Mutating a minibinder against a putative thioredoxin-disulfide reductase

A phenylalanine on one of the target's helices is the landmark of this site, with aliphatic side chains beside it and a patch of tyrosines and charged residues further along. The target is a putative thioredoxin-disulfide reductase from Rosoideae incertae sedis, possibly just one domain of it, and the binder is a 67-residue miniprotein. Every structure and binding outcome here is a computational prediction, and none comes from an assay.

Target sequence: MGEVWDLQYRVSKRRRSMALAKVQEIVSANPVVIFSERYESYSVCVKQLFFLKLGAPYKAIDLDDESDAIEIHAALAKWTGQMRLPSVFIGGKHIGDCLKTWDLHHEGKLVPLLTEAQVACPLAQVLTESPEDEFPQPTLEKRKSLE

Starting binder: LIEELKKLREGGSQEERRKVGEKLYKKYGNNPKIKQLLIFMMSPMTDSESLKKIVKKLIEEVKKLEQ

Predicted starting complex, target first:
């Protein structure tokens, strides 16, 4: 009886550590990683920041597509302390959620982080220099769009 | 569908974007790049400047597939 309990405990511990190792490998292998839900409003919003405002490449892991989504989400939460998606990583470092990432952009701190991670931002200075004017809106309307 | 996309460049209501987006998703939704662009296009958070960029990219990608 004790031998069966010990084996089940070790198997369960191994499963939890495998999800963490997978997450950490993805984060170390890609300069920008976004763990997200494909249609979720804040996940879409932060992807637009990288794609449309900065022109910066990113790797998206949409948990909708992952067979181990529950384990991945639990590993992210334990490792970073952040329960909510999206979860953004740059240069192996946890940046935060959508709102934090946009705050860094408006403070002029996001592009330097991407540059340190060797990610070009070709759209960041194409026409205009007023990033604060571009912070309109995770608003109640955005919450309604999730329905 | 390309003609419907061209009309959206001038601005489109959320409903107009959704209708065109659903047609394109049905036909091309298995293409990962098009799928992501359609998700951007149909989002209510997408401003008019971004919509023009997205529609331009969508037209380019659809033309590649129809060649």
């Amino acid at each position: 009886m004790g031998e069966v309990w010990d084996l089940q405990y070790r198997v369960s511990k191994r499963r939890r550590s495998m999800a963490l190792a997978k997450v950490q490998e993805i984060v170390s292998a890609n300069p920008v990683v976004i763990f997200s839900e494909r249609y979720e409003s804040y996940s879409v919003c932060v992807k637009q920041l990288f794609f449309l405002k900065l022109g910066a490449p990113y790797k998206a892991i949409d948990l909708d597509d992952e067979s181990d989504a529950i384990e991945i989400h639990a590993a992210l939460a334990k490792w970073t302390g952040q329960m909510r998606l999206p979860s953004v990583f740059i240069g192996g470092k946890h940046i935060g959620d959508c709102l934090k990432t946009w705050d860094l952009h408006h403070e002029g701190k996001l592009v330097p982080l991407l540059t340190e991670a060797q990610v070009a931002c070709p759209l960041a200075q194409v026409l205009t220099e007023s990033p604060e004017d571009e912070f309109p809106q995770p608003t109640l309307e955005k919450r309604k769009s999730l329905e | 569908l390309i003609e419907e996309l061209k009309k959206l460049r001038e601005g489109g209501s959320q409903e107009e974007r959704r209708k065109v987006g659903e047609k394109l998703y049905k036909k091309y939704g298995n293409n990962p790049k098009i799928k992501q662009l359609l998700i951007f296009m149909m989002s209510p958070m997408t401003d008019s400047e971004s919509l023009k960029k997205i529609v331009k990219k969508l037209i380019e990608e659809v033309k590649k597939l129809e060649q």

That phenylalanine is F51. At the start, the binder's third helix lays L37 against it, F40 across target V44, K47, Q48 and F51, and I39 against target R38 and Y39. In the following loop, binder M45 meets target S41 and C45, while binder T46 hydrogen-bonds to target Q48. The fourth helix brings binder I54 to target L52 and binder K57 to target F51. Each mutation is made in the binder, on the best design so far, the incumbent.

1. The K35M+T46P+S50E mutant's predicted grip on the target is far looser than before. It finds no reliable placement, so only the old contacts can guide us. Methionine removes a positive charge beside target R38, which looks harmless, but proline cannot make the hydrogen bond from binder T46 to target Q48 and also constrains the loop. Binder S50 only grazed the target. Proline is my suspect, though it is not tested alone.

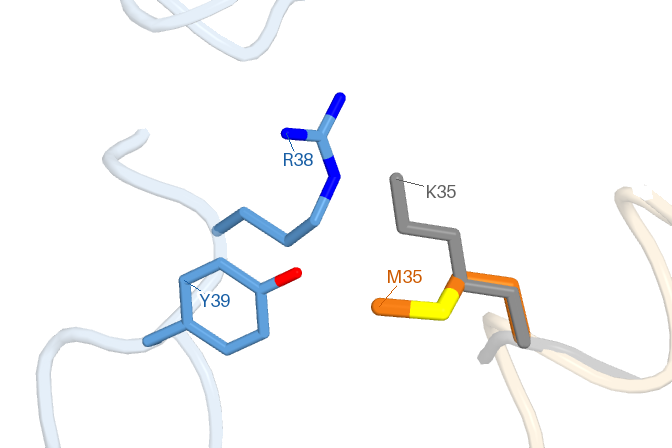
K35M near target R38 and Y39, laid onto the earlier design's pose, with the old side chain gray, the new one orange and target residues blue. In every panel, a dashed line is a polar contact in that particular model; the description keeps to bonds found in a majority of the models.

2. The sequence containing M45I is predicted to bind more tightly. Methionine lay against target S41 and C45, whereas isoleucine sits on V44 and C45. A compact, branched side chain probably suits this small nonpolar patch and has less flexibility to lose on binding. This mutant becomes the incumbent.

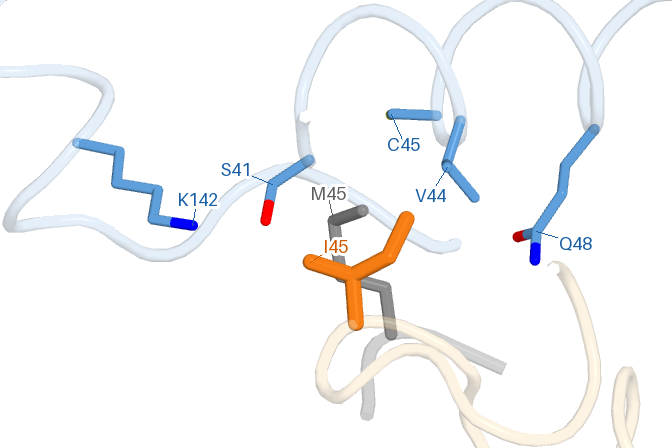
M45I with target S41, V44, C45, Q48 and K142.

3. I39M+F40Y+K57A is expected to weaken the complex severely. No convincing arrangement emerges. Binder F40 sat in the middle of the site, where tyrosine's extra hydroxyl would need both room and a partner. Methionine changes the shape offered to target R38 and Y39, while alanine removes only a faint touch on target F51. The blame cannot be apportioned.

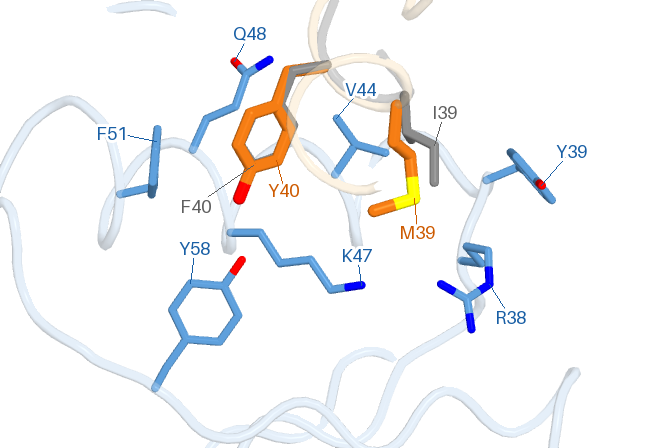
F40Y and I39M, laid onto the earlier design's pose, with target R38, Y39, V44, K47, Q48 and F51.

4. With I45L+D47N+K53R, the predicted affinity falls. Leucine meets target S41 instead of V44 and C45, and binder L37 loses target F51. There are gains: the asparagine reaches target P136, the arginine hydrogen-bonds to the backbone of target L52, binder S43 meets target V44, and the binder's F40 backbone bonds to target Q48. Apparently these do not repay the lost hydrophobic packing.

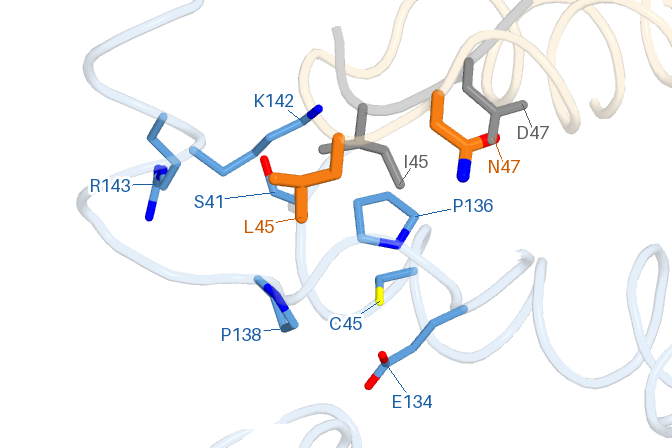
I45L and D47N near target S41, C45, P136 and K142.

5. Swapped into the incumbent, Q36E+D47E+S50G impairs predicted binding. Binder Q36 was marginal, but the glutamate there forms a salt bridge with target K47 and a hydrogen bond with Y58, while approaching the like-charged D62. Binder position 47 still has no steady partner, and position 50 still just brushes target L52. The contacts do not readily explain the loss, though glycine may destabilize the fourth helix.

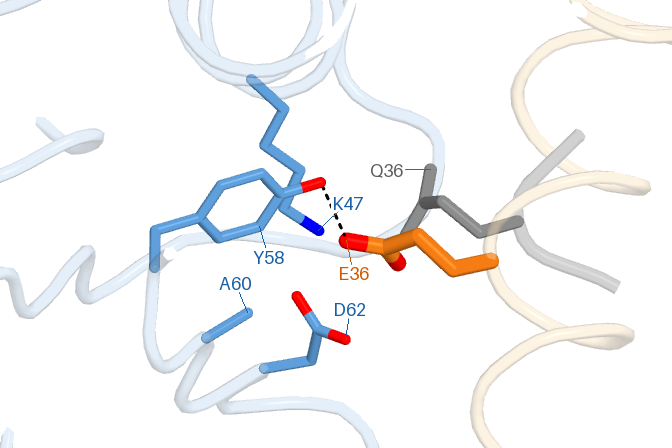
Q36E with target K47, Y58, A60 and D62.

6. With K57F, modelled binding moves upward. The lysine hardly reached target F51, but the new ring rests on both F51 and L52, and binder K53 now leans on target L52 as well. An aromatic face is a natural cover for these two hydrophobic residues, which likely accounts for the gain. K57F joins M45I in the incumbent.

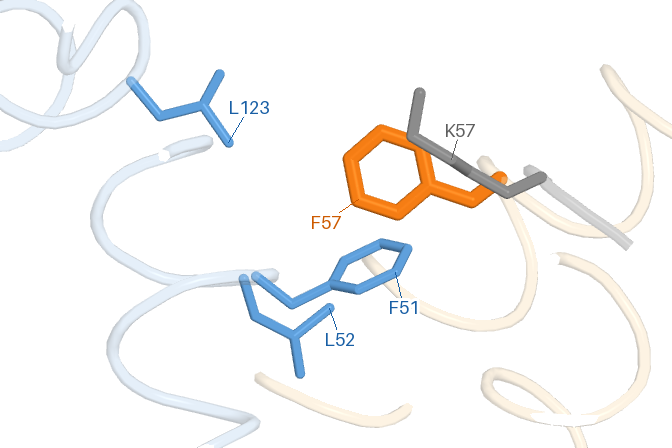
K57F with target F51, L52 and L123.

7. The Q36D+F40Q+K53W mutant's computed grip is much looser than the incumbent's. Its position on the target is uncertain. Glutamine puts a polar amide where the binder's F40 ring spanned target V44 through F51, which seems the likeliest cause. However, binder Q36, lately against target F51, also changes, and a bulky tryptophan replaces the lysine that bonded to target L52.

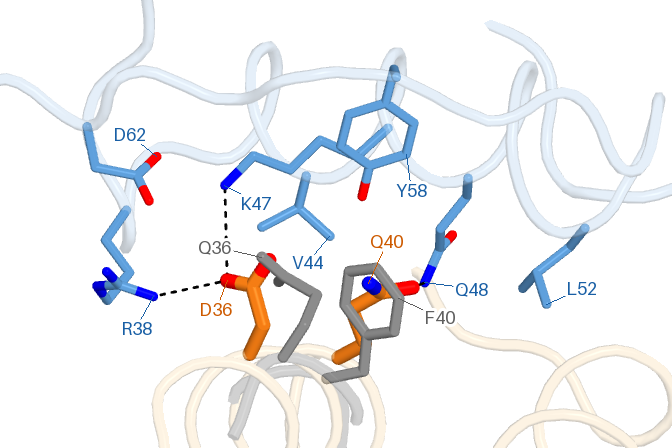
F40Q and Q36D near target R38, V44, K47, Q48, Y58 and D62.

8. The sequence containing L1M+Q36D+E49K is predicted to bind about as tightly as the incumbent. The binder shifts, and its D36 trades the contact with target F51 for a salt bridge to K47 and a hydrogen bond to Y58, close to the like-charged D62. Binder K35 gains salt bridges to target D62 and D65, but binder K53 no longer rests on target L52. Positions 1 and 49 make little or no contact. Gains and losses seem to cancel, and the incumbent stays.

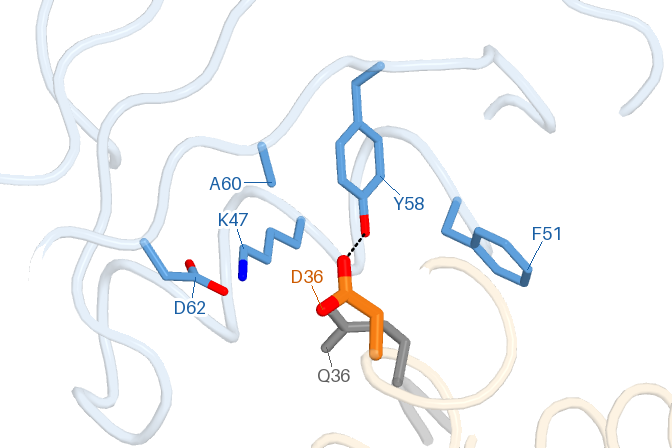
Q36D with target K47, F51, Y58, A60 and D62.

9. I39T is expected to weaken the complex. Threonine still lies against target R38 and Y39, although the binder shifts. It keeps isoleucine's branching but is smaller and more polar, so it may cover the tyrosine ring and the arginine's aliphatic stem less well in this setting.

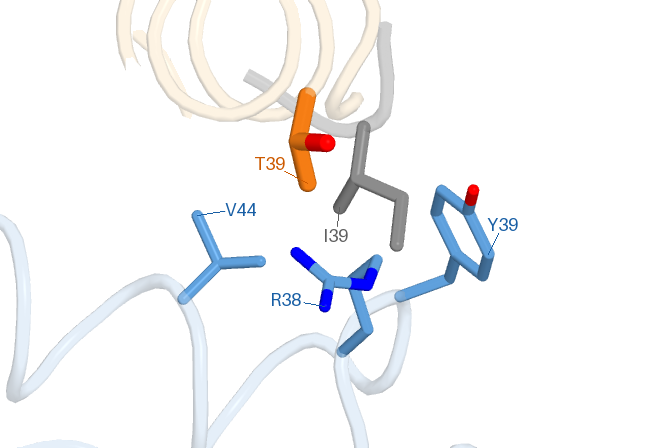
I39T with target R38, Y39 and V44.

10. With K33F+L37F+F57L, the predicted affinity falls steeply. All three binder positions were touching target F51. In the shifted complex, F33 has no lasting contact, F37 keeps F51, and L57 keeps F51 but loses L52, as does binder K53. Adding rings around the target's phenylalanine is evidently not enough, and uncovering L52 may be part of the cost.

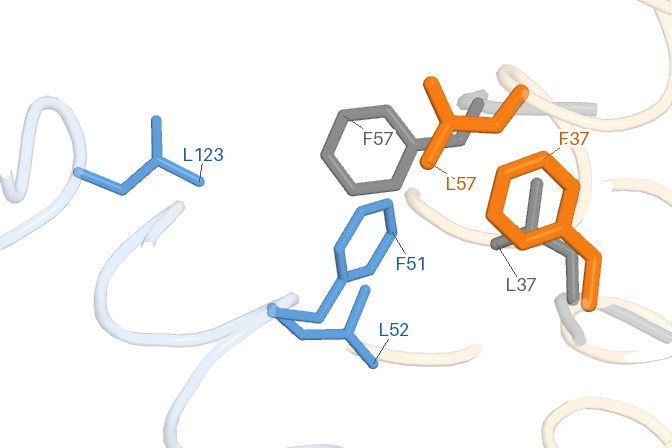
F57L and L37F with target F51, L52 and L123.

11. Introducing I39D+F40P+K53N badly impairs predicted binding. The binder cannot be placed with any certainty. Proline removes the central ring and probably disrupts the third helix. Aspartate might in principle pair with target R38, but it offers little nonpolar surface to target Y39, and asparagine is short for the lysine's reach to target L52.

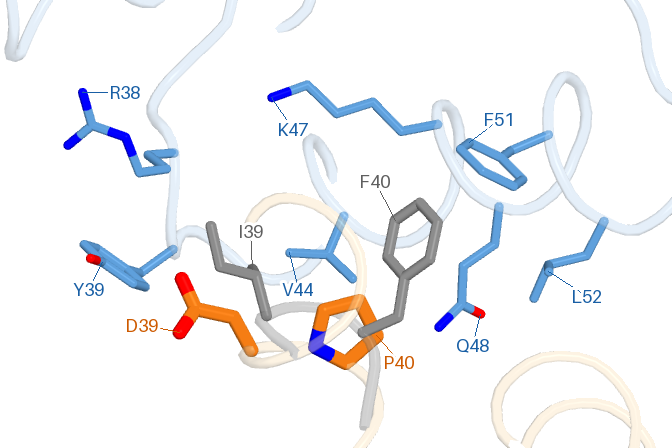
F40P and I39D, laid onto the earlier design's pose, with target R38, Y39, V44, K47, Q48, F51 and L52.

12. After K33E+L37M+S43F, modelled binding moves sharply downward. No dependable binding mode is found. Binder K33 and L37 both rested on target F51, and they give way to an acid and a more flexible chain. Binder S43 only skimmed target V44, but a light contact need not mean there is room for a phenyl ring. Any of these could be responsible.

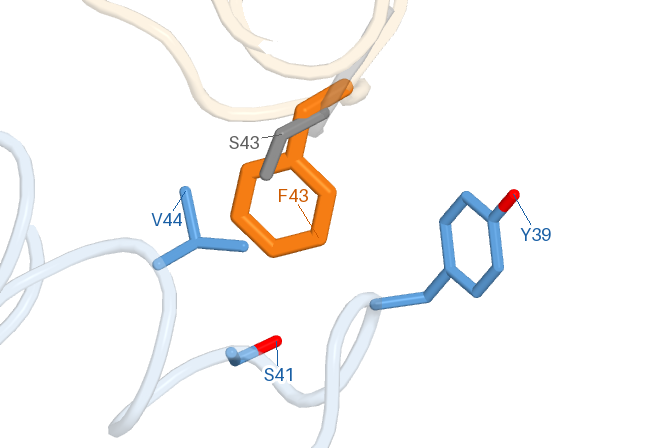
S43F, laid onto the earlier design's pose, with target Y39, S41 and V44.

13. The K53G mutant's predicted grip is about the same as before. Glycine gives up both the packing against target L52 and the hydrogen bond to its backbone, but it also removes a positive charge near the target's own K53. Either these effects balance or all are small. The incumbent stays, and its lysine looks an unlikely sole cause of the earlier large losses.

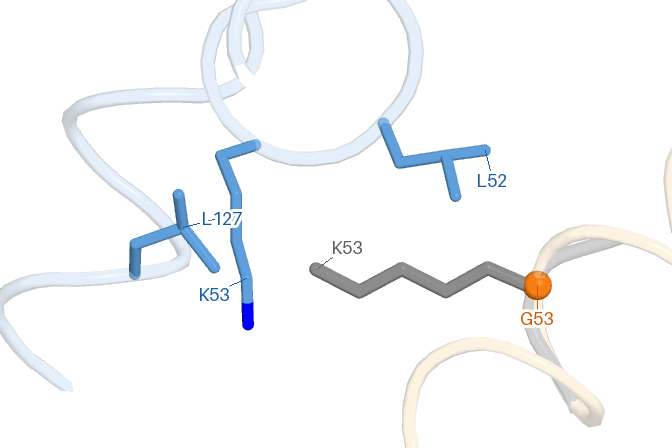
K53G with target L52, K53 and L127.

14. The sequence containing I45K+D47L+I54F is predicted to bind far more loosely. It settles into no credible complex. Lysine brings a charge to the nonpolar patch at target V44 and C45, and phenylalanine may crowd the spot where binder I54 met target L52. Binder D47 had no regular partner to lose.

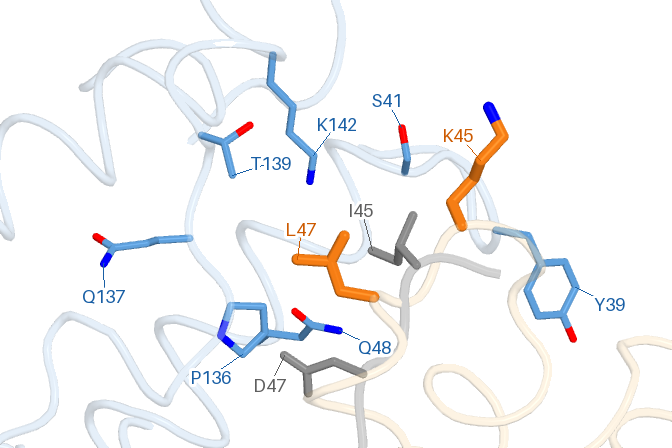
I45K and D47L, laid onto the earlier design's pose, near target Y39, S41, Q48, P136 and K142.

15. I45P is expected to weaken the complex greatly. Proline loses target V44 and C45, the binder shifts, and both the hydrogen bond from binder T46 to target Q48 and the packing of binder K53 on target L52 disappear. This single mutation suggests that position 45 both fills a patch and helps set the loop's shape.

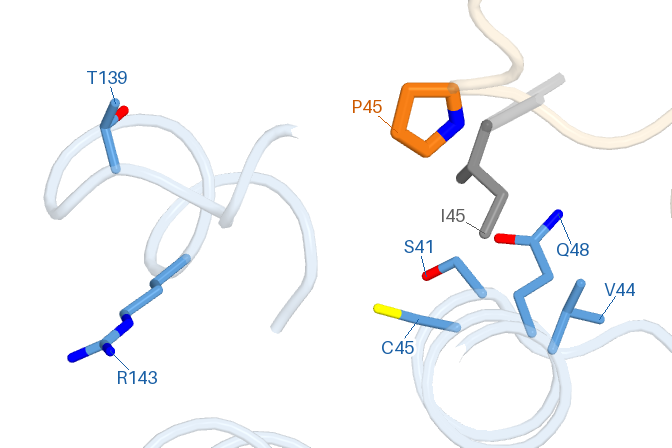
I45P with target S41, V44, C45 and Q48.

16. With I39Y+F40Y+K53A, the predicted affinity drops a long way. The placement is again unresolved. Since glycine was tolerated at binder position 53, suspicion falls on the tyrosines. One adds bulk against target R38 and Y39, and the other adds a hydroxyl to the central ring, as in mutant 3.

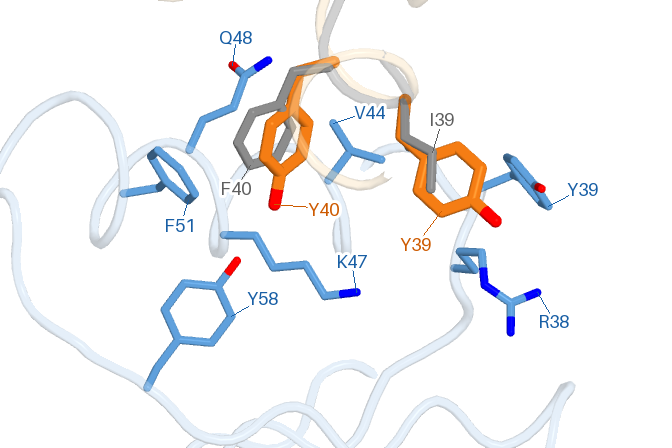
F40Y and I39Y, laid onto the earlier design's pose, with target R38, Y39, V44, K47, Q48 and F51.

17. Swapped into the incumbent, Q36D+I39T+V62I boosts predicted binding. The binder shifts, its D36 lies along target K47 and forms a salt bridge with it, and the same aspartate hydrogen-bonds to Y58 despite the nearby D62. Binder K35 gains a salt bridge to target D65, T39 keeps target R38 and Y39, and I62 makes no steady contact. I39T alone was worse and Q36D brought no net gain in mutant 8, so the benefit may depend on the combination, perhaps with I62 acting within the binder. All three mutations are kept.

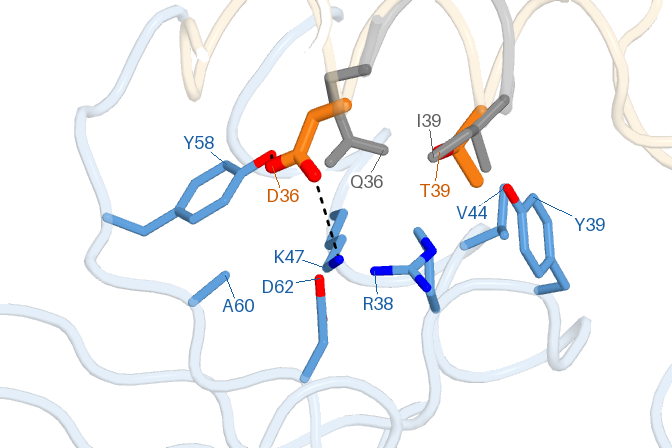
Q36D and I39T with target R38, Y39, V44, K47, Y58, A60 and D62.

The best design overall carries Q36D+I39T+M45I+K57F+V62I. It is predicted to bind far better than the start, and its interface is modelled with confidence.

Final binder: LIEELKKLREGGSQEERRKVGEKLYKKYGNNPKIKDLLTFMMSPITDSESLKKIVKFLIEEIKKLEQ

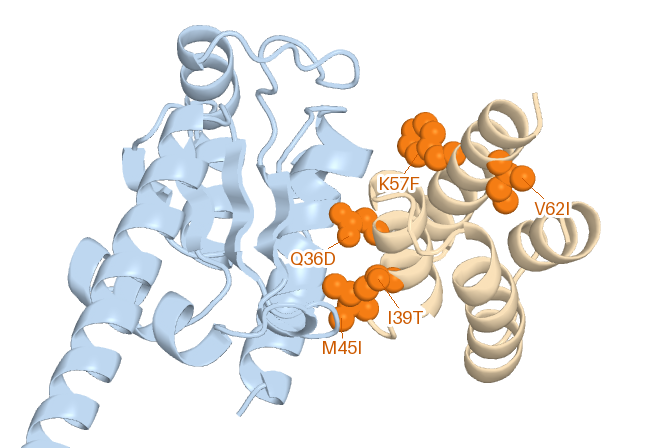
The whole final complex, with the target pale blue, the binder pale orange and the side chains that differ from the start as orange spheres.

The predictions favor a binder that covers the target's hydrophobic stretch from V44 to L52. Binder F40 sits at the center, and every mutant replacing it fares far worse, though always alongside other mutations. Phenylalanine at binder position 57 covers target F51 and L52, supported by binder K33, L37 and I54. In the loop, isoleucine at 45 suits target V44 and C45, with T46 bonding to target Q48. The clearest individual gains come from positions 45 and 57.

At the polar edge, the best design pairs binder D36 with target K47 and Y58 and binder K35 with target D65, although salt bridges there do not guarantee a gain. Position 39 appears to want a modest, branched side chain against target R38 and Y39, with threonine favored only in combination, while binder K53 seems dispensable. The predictions argue against proline at 45 and, less directly, against proline at 40 or 46, polar replacements for F40, a charge at 45, and extra bulk at 37, 39, 43 or 54.